A minibinder against transcription elongation factor GreA

The starting design is a 65-residue, three-helix binder set against GreA from Candidatus Roizmanbacteria. All structures here are computed rather than measured, so every effect on binding is a prediction.

Target: MHTMTRTFTYMTQEGFDAITKEYEELQSNRPEFVKKLTQAADMGDRSENAAYSFAKRKLRSTDSRLRFLKKVIDHTKVSVPKQTEYIEIGSHVTVKLNDAEFTLHIVGLHEADPLNKKVSYRSPVGGALLNRRVGDLVKIQLEDRVIKYVVVGISI

Starting binder: MSEEKKELVKLYKQLLAIIYANLSEEERKEVKEKNKKLLKDFIEKIKDPEEFKKAKKVVRAMAGL

Here is the predicted structure of the unmutated complex.
């Protein structure tokens, strides 16, 4: 059996623990969802279909979510930053843009939450910040503009 | 508050288009629904107009606006 090089993605320990916990909880809940679908299906006339339709949708979405989580878990490596000399996956980075200063958490793709300042290392912003040091001017080329950040702090 | 909310939603959608442009269709679907829920939850937690202003400032900076 020949396998090609597998591509892995990175995630924080907190993020990996969260998706692993969700996976385990969904697995443990699945038998109850099957039971409810069977009970709803055992009703004769499907005119009471609200319960059946809900149970069917719940099980389908559960199985879809389980497949997705399993795929992510199997292709993810945890990155734990170990130093503050340069930016790693998992680092907290304070940047300055014009008169705005804010702190970003460099995270994995599935942990991204821009409103809470979590940016993926795979995004243009996160990727441009990787391996940078305090004092660096970081230029990020977008389709229609350039963003310039100054790195003012790194922490873990 | 309603106008500040509308502006934040507009800016956030612009930011998402930038950040997630290179995803597969499957990944895009999962991220889109997650981010829609995250935005709703974030807006519901905002207590006053200054918090909307701060959030818009951060989103503009991240999007290069």
């Amino acid at each position: 059996m020949h396998t090609m090089t597998r591509t892995f993605t990175y995630m924080t320990q907190e993020g990996f623990d969260a998706i692993t916990k969700e996976y385990e909880e969904l697995q443990s809940n699945r038998p109850e969802f099957v039971k409810k679908l069977t009970q709803a299906a055992d009703m004769g006339d499907r005119s009471e279909n609200a319960a059946y339709s809900f149970a069917k949708r719940k099980l389908r979405s559960t199985d879809s979510r389980l497949r997705f989580l399993k795929k992510v878990i199997d292709h993810t490596k945890v990155s734990v930053p170990k130093q503050t000399e340069y930016i790693e996956i998992g680092s907290h980075v304070t940047v300055k843009l014009n008169d705005a200063e804010f702190t970003l958490h460099i995270v994995g793709l599935h942990e991204a939450d821009p409103l809470n300042k979590k940016v993926s290392y795979r995004s243009p912003v996160g990727g441009a910040l990787l391996n940078r040091r305090v004092g660096d001017l970081v230029k990020i080329q977008l389709e229609d503009r350039v963003i310039k950040y100054v790195v003012v702090g790194i922490s873990i | 508050m309603s106008e500040e909310k509308k502006e934040l939603v507009k800016l956030y959608k612009q930011l998402l288009a930038i950040i997630y442009a290179n995803l597969s269709e499957e990944e895009r679907k999962e991220v889109k629904e997650k981010n829609k829920k995250l935005l709703k939850d974030f807006i519901e937690k905002i207590k006053d107009p200054e918090e909307f202003k701060k959030a818009k400032k951060v989103v503009r900076a991240m999007a290069g606006l």

Residues numbered up to 65 here are the binder's, and higher numbers are the target's. Helix 1 lays Y12, L15 and I19 against P114 in a target loop. Helix 2 reaches F68 with E30 and the H110 backbone with K34. Helix 3 rests A61 and M62 on the strand residue F102, and the binder's tail meets R145.

Would a design with Y12I, L39F and G64E be expected to lose grip? Yes, severely. Originally Y12 rests against P114 and L115, L39 grazes L115, and the G64 backbone hydrogen-bonds to R145. The variant has no reliable placement, so the loss cannot be traced to one edit.

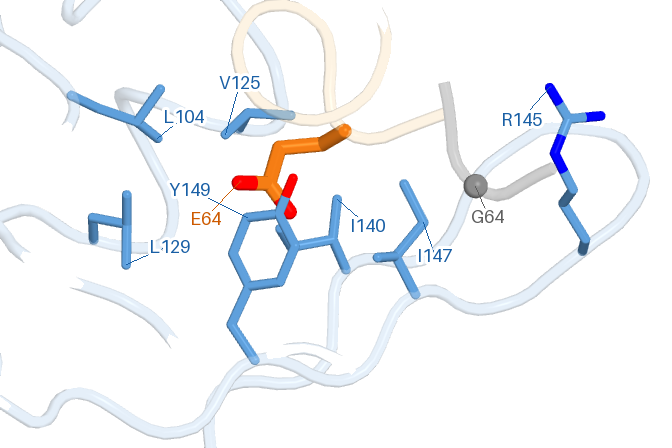
G64E laid onto the earlier pose near target R145, I147 and Y149, with the old side chain gray, the new one orange and target residues blue. In every panel, a dashed line is a polar contact in that particular model; only those that persist from model to model count as bonds in the text.

What is the verdict on V58T, in helix 3? Neutral, with predicted binding about the same. Threonine is close to valine in shape and leans on K117 just as valine does. The starting design stays.

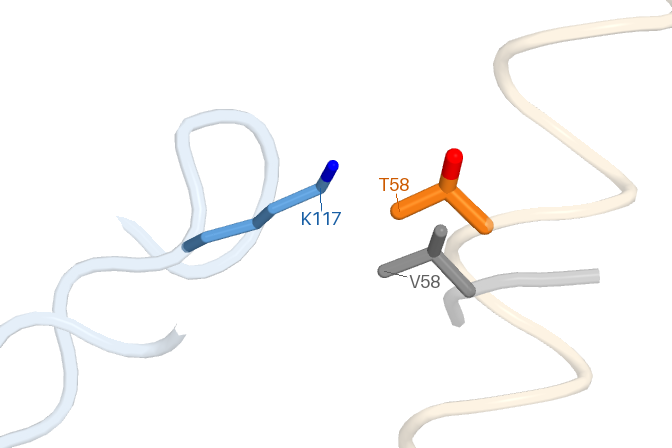
V58T beside target K117.

Are Y12F, E30Y and M62F together harmful or helpful? Very harmful, the prediction says. The original residues touch P114 and L115, F68, and F102, L104 and P114 respectively, but the variant finds no dependable pose. A rigid ring may fit poorly where flexible M62 lies, though that edit is not isolated.

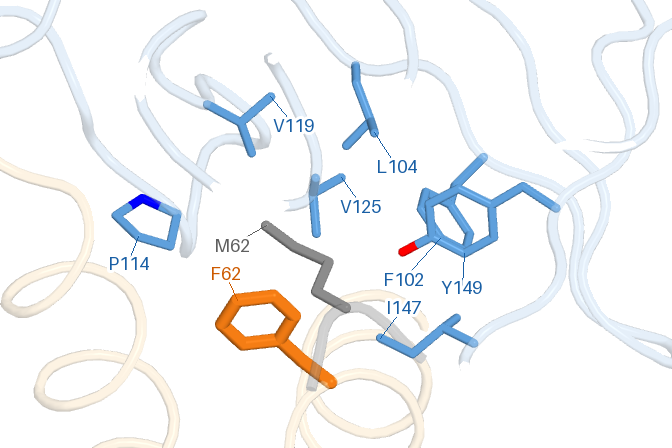
M62F laid onto the earlier pose among target F102, L104 and P114.

Do I18Q, A61L and M62Q make a gain, a loss or neither? A large predicted gain. Q18 keeps the contact with L142. L61 adds A100 to alanine's contact with F102 and retains the backbone hydrogen bond to Y149. Q62 gives up F102, stays against L104 and P114, and gains a hydrogen bond to the P114 backbone. Plausibly leucine covers more greasy surface while glutamine supplies a donor that methionine lacks, but the credit cannot be divided. All three edits carry forward.

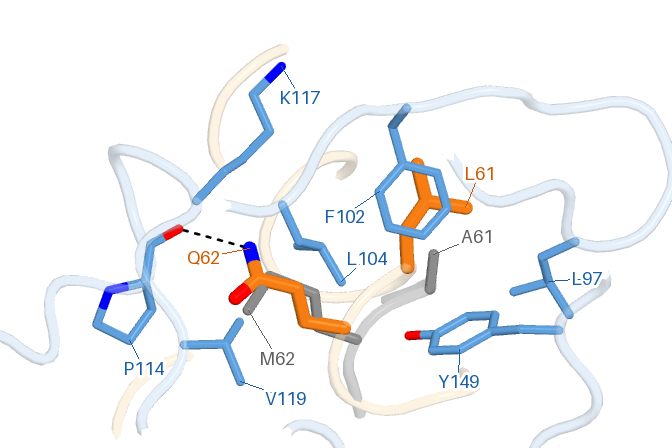
M62Q and A61L near target F102, L104, P114 and Y149.

How does predicted affinity change with K34R and A63M? It rises. K34 touches H110 and hydrogen-bonds to its backbone; R34 also bonds to the A112 backbone and lies along E111. Arginine's broad, donor-rich tip seems suited to spanning this loop. M63 keeps the backbone bond to R145 and adds side-chain contact with it. Either edit may contribute, and both join the best design so far.

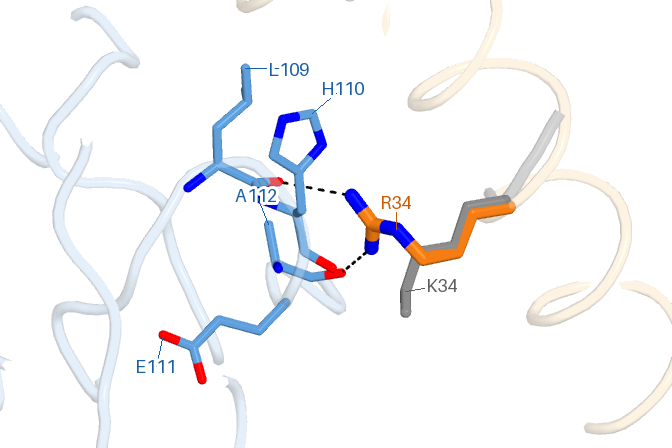
K34R beside target H110, E111 and A112.

Would E51V loosen the modelled grip? No, it tightens, and the edit is kept. Neither side chain at this helix 3 position steadily touches the target, so direct contacts do not explain the gain. Elsewhere, L16 now meets P114, I19 meets A112 and A21 meets P124, while a few contacts lapse, including a Q18 hydrogen bond to R145. The binder may be settling slightly differently.

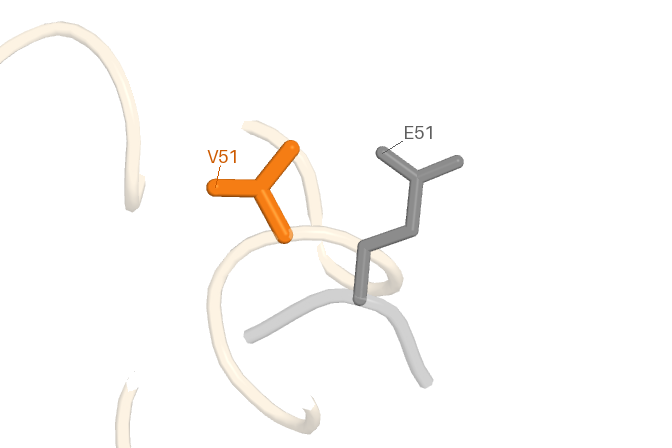
E51V, with no target residue close enough to draw.

What is the verdict on L16V, in helix 1? Unfavourable, with weaker predicted binding. Leucine rests against P114, whereas the shorter valine only brushes it, suggesting that reach matters. Hydrogen bonds from N22 to the R122 backbone and from the L61 backbone to Y149 also disappear. L16 stays.

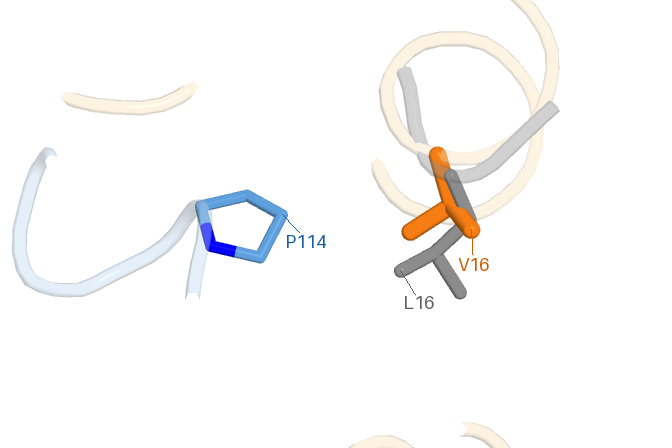
L16V beside target P114.

Are E30Y and G64R harmful or helpful? Strongly harmful, by prediction. In the best design so far, E30 touches F68 and forms a salt bridge with K71. Y30 lies against K71 and H110 but has no charge to pair, and the neighbouring E26 loses its own bridge to K71. R64, like glycine, only skims the target. Lost charge pairing is a plausible cause, though R64 may share the blame. Neither edit is kept.

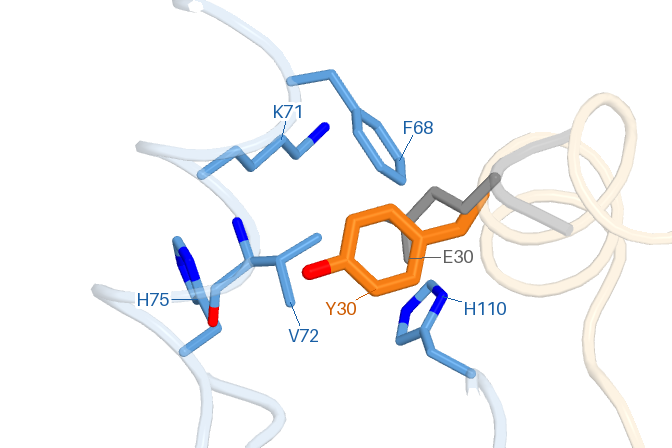
E30Y near target F68, K71 and H110.

Do E30Y, R34M and L61D amount to a gain, a loss or neither? A predicted loss, so the design is set aside. Y30 touches F68 and H110 but again forfeits the salt bridge. M34 touches H110 without arginine's hydrogen bonds. D61 puts a charge against nonpolar A100 and F102 and loses the backbone bond to Y149. Any of these could be costly.

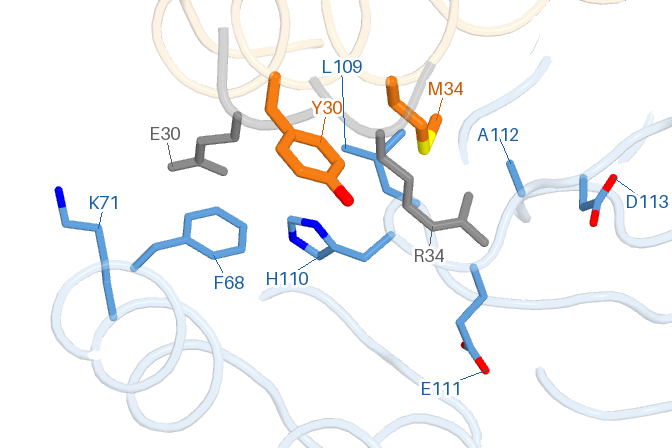
R34M and E30Y near target F68, K71, H110 and A112.

What does G64Y do to predicted affinity? It lowers it. Glycine, in the tail, lightly touches L97 and I147, while tyrosine finds no lasting contact. Farther away, Y12 leaves P114 and N22 loses its bond to R122. The tail may depend on glycine's small size or backbone freedom, and G64 stays.

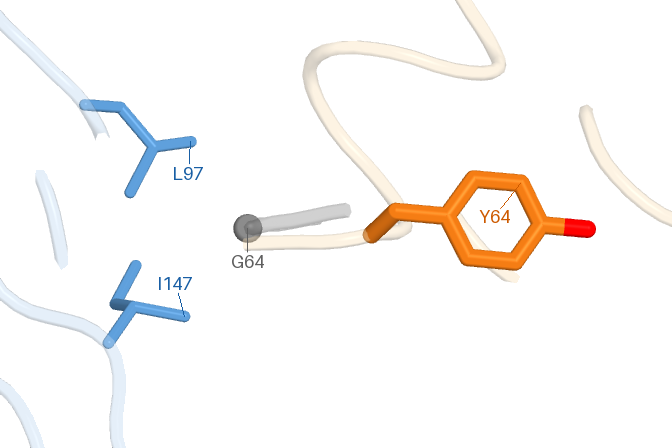
G64Y near target L97 and I147.

Would the R34V design be expected to lose grip? Yes, it loosens. Valine hardly reaches H110, and its side chain cannot replace arginine's hydrogen bonds to the H110 and A112 backbone. This lone edit supports a need for length and donors here, so R34 stays.

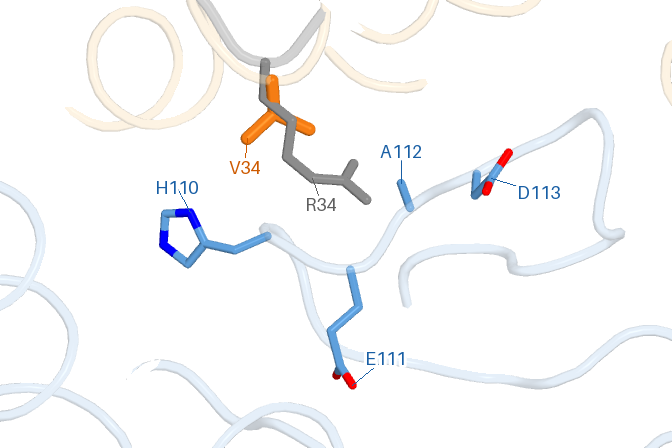
R34V beside target H110, E111 and A112.

What is the verdict on E26Q with L61R? Neutral, as predicted binding hardly moves. Q26 trades the K71 salt bridge for a faint contact. R61 preserves both the F102 contact and the backbone bond to Y149, perhaps because its long hydrocarbon stem stands in for leucine. Unless the edits offset each other, the E26 bridge looks dispensable. The best design so far is unchanged.

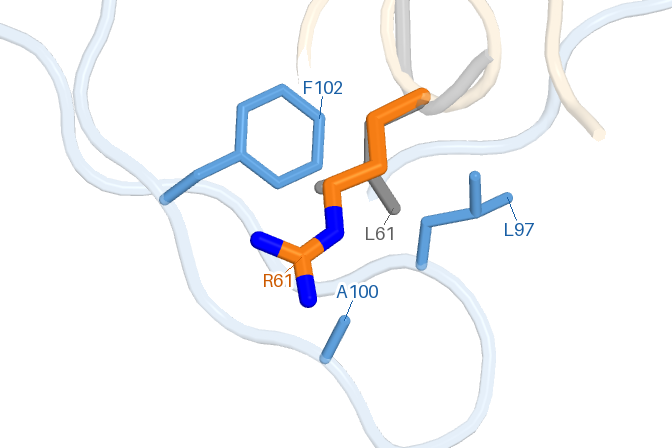
L61R near target L97, A100 and F102.

Is R34Y harmful or helpful? Harmful, apparently, in the model. Tyrosine covers H110, E111 and A112 and keeps a hydrogen bond to the A112 backbone, but loses the one to H110. Bulk and a single hydroxyl seem an incomplete substitute for arginine's charged tip, so R34 is retained.

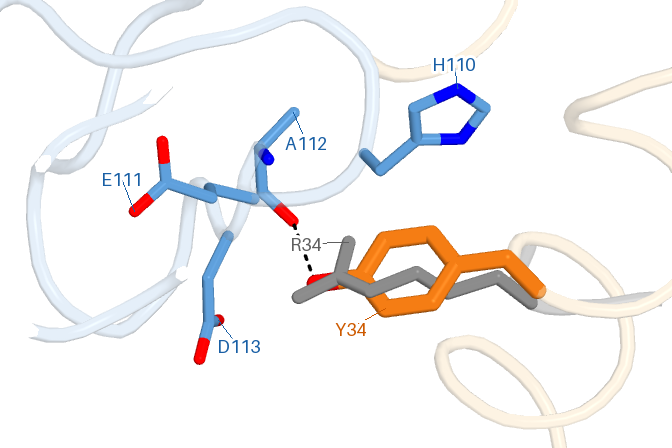
R34Y beside target H110, E111 and A112.

Do L11M, L16I and E27D count as a gain, a loss or neither? A large predicted loss, and none is kept. Position 11 stays clear of the target, I16 still meets P114, and D27 keeps the salt bridge to R122 while adding contact with L109. These local contacts explain little. Nearby, I19 shifts from A112 to P114, A21 leaves P124 and N22 loses its bond to R122, hinting that helix 1 has moved.

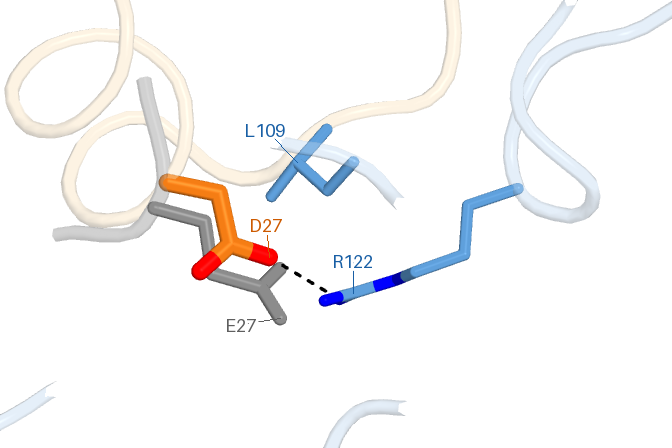
E27D near target L109 and R122.

How does predicted affinity respond to Y12A and L23Y? It falls. In the loop after helix 1, Y23 keeps leucine's contacts with L109 and R122 and adds hydrogen bonds to S120 and the L109 backbone. A12, however, gives up tyrosine's contact with P114 and merely grazes L115, and N22 again loses its bond. The missing ring may outweigh the new bonds, but the edits are not separated, and both are dropped.

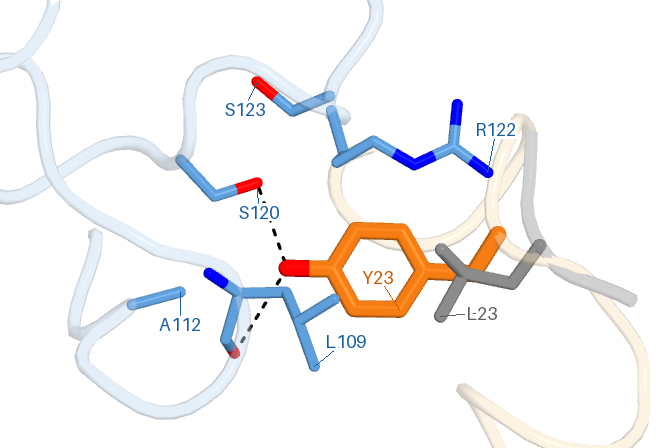
L23Y among target L109, S120 and R122.

Would N22D, V31I and L61I loosen the modelled grip? Yes, so none carries forward. I31 touches L109 as valine does, and I61 keeps leucine's contacts while adding L97. D22 loses steady contact with the target. Aspartate lacks the amide donor that asparagine can offer the R122 backbone, making it the likeliest, though unproven, culprit.

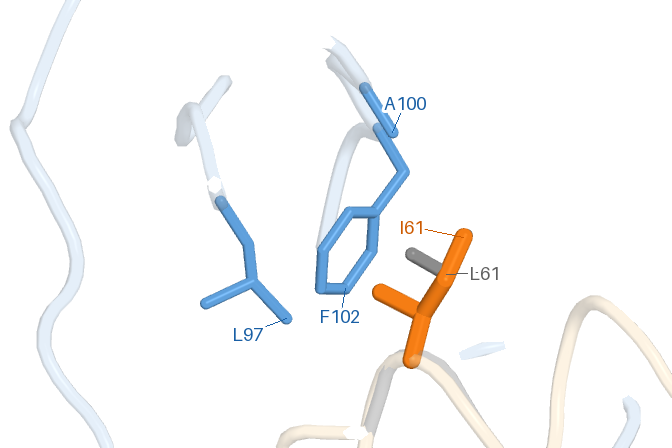
L61I near target L97, A100 and F102.

The best design overall carries I18Q, K34R, E51V, A61L, M62Q and A63M. It is predicted to bind far better than the start, with a confidently modelled interface.

Final binder: MSEEKKELVKLYKQLLAQIYANLSEEERKEVKERNKKLLKDFIEKIKDPEVFKKAKKVVRLQMGL

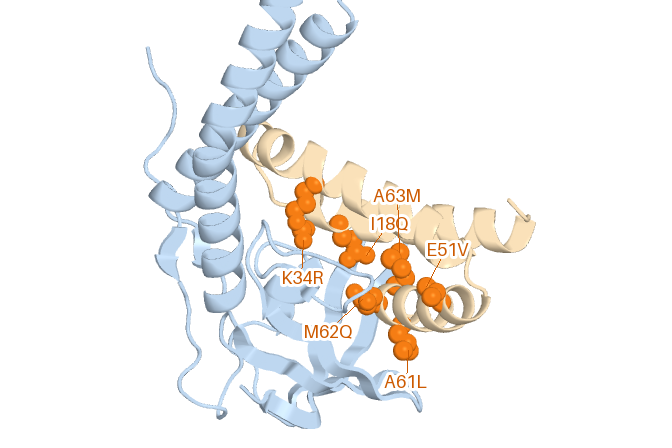
The final complex, with the target pale blue, the binder pale orange and side chains that differ from the start as orange spheres.

The predictions favour a binder that grips the target's loop from L109 to L115 with both nonpolar contact and hydrogen bonds to its backbone. That means sizeable hydrophobic residues at 12, 15, 16 and 19 around P114 and A112, arginine at 34 for H110 and A112, and glutamine at 62 for P114. Around this core, they favour leucine or a similarly long nonpolar stem at 61 against F102, glutamate at 30 facing K71, and asparagine at 22, whose bond to R122 vanishes in many of the weaker designs. Valine at 51 helps for reasons that remain unclear, while 58 and probably 26 tolerate conservative changes.

The clearest things to avoid are replacing R34 with valine or tyrosine, shortening L16 and putting a bulky residue at 64. Designs that alter Y12 or place tyrosine at 30 also fare poorly in the predictions, though always in the company of other edits.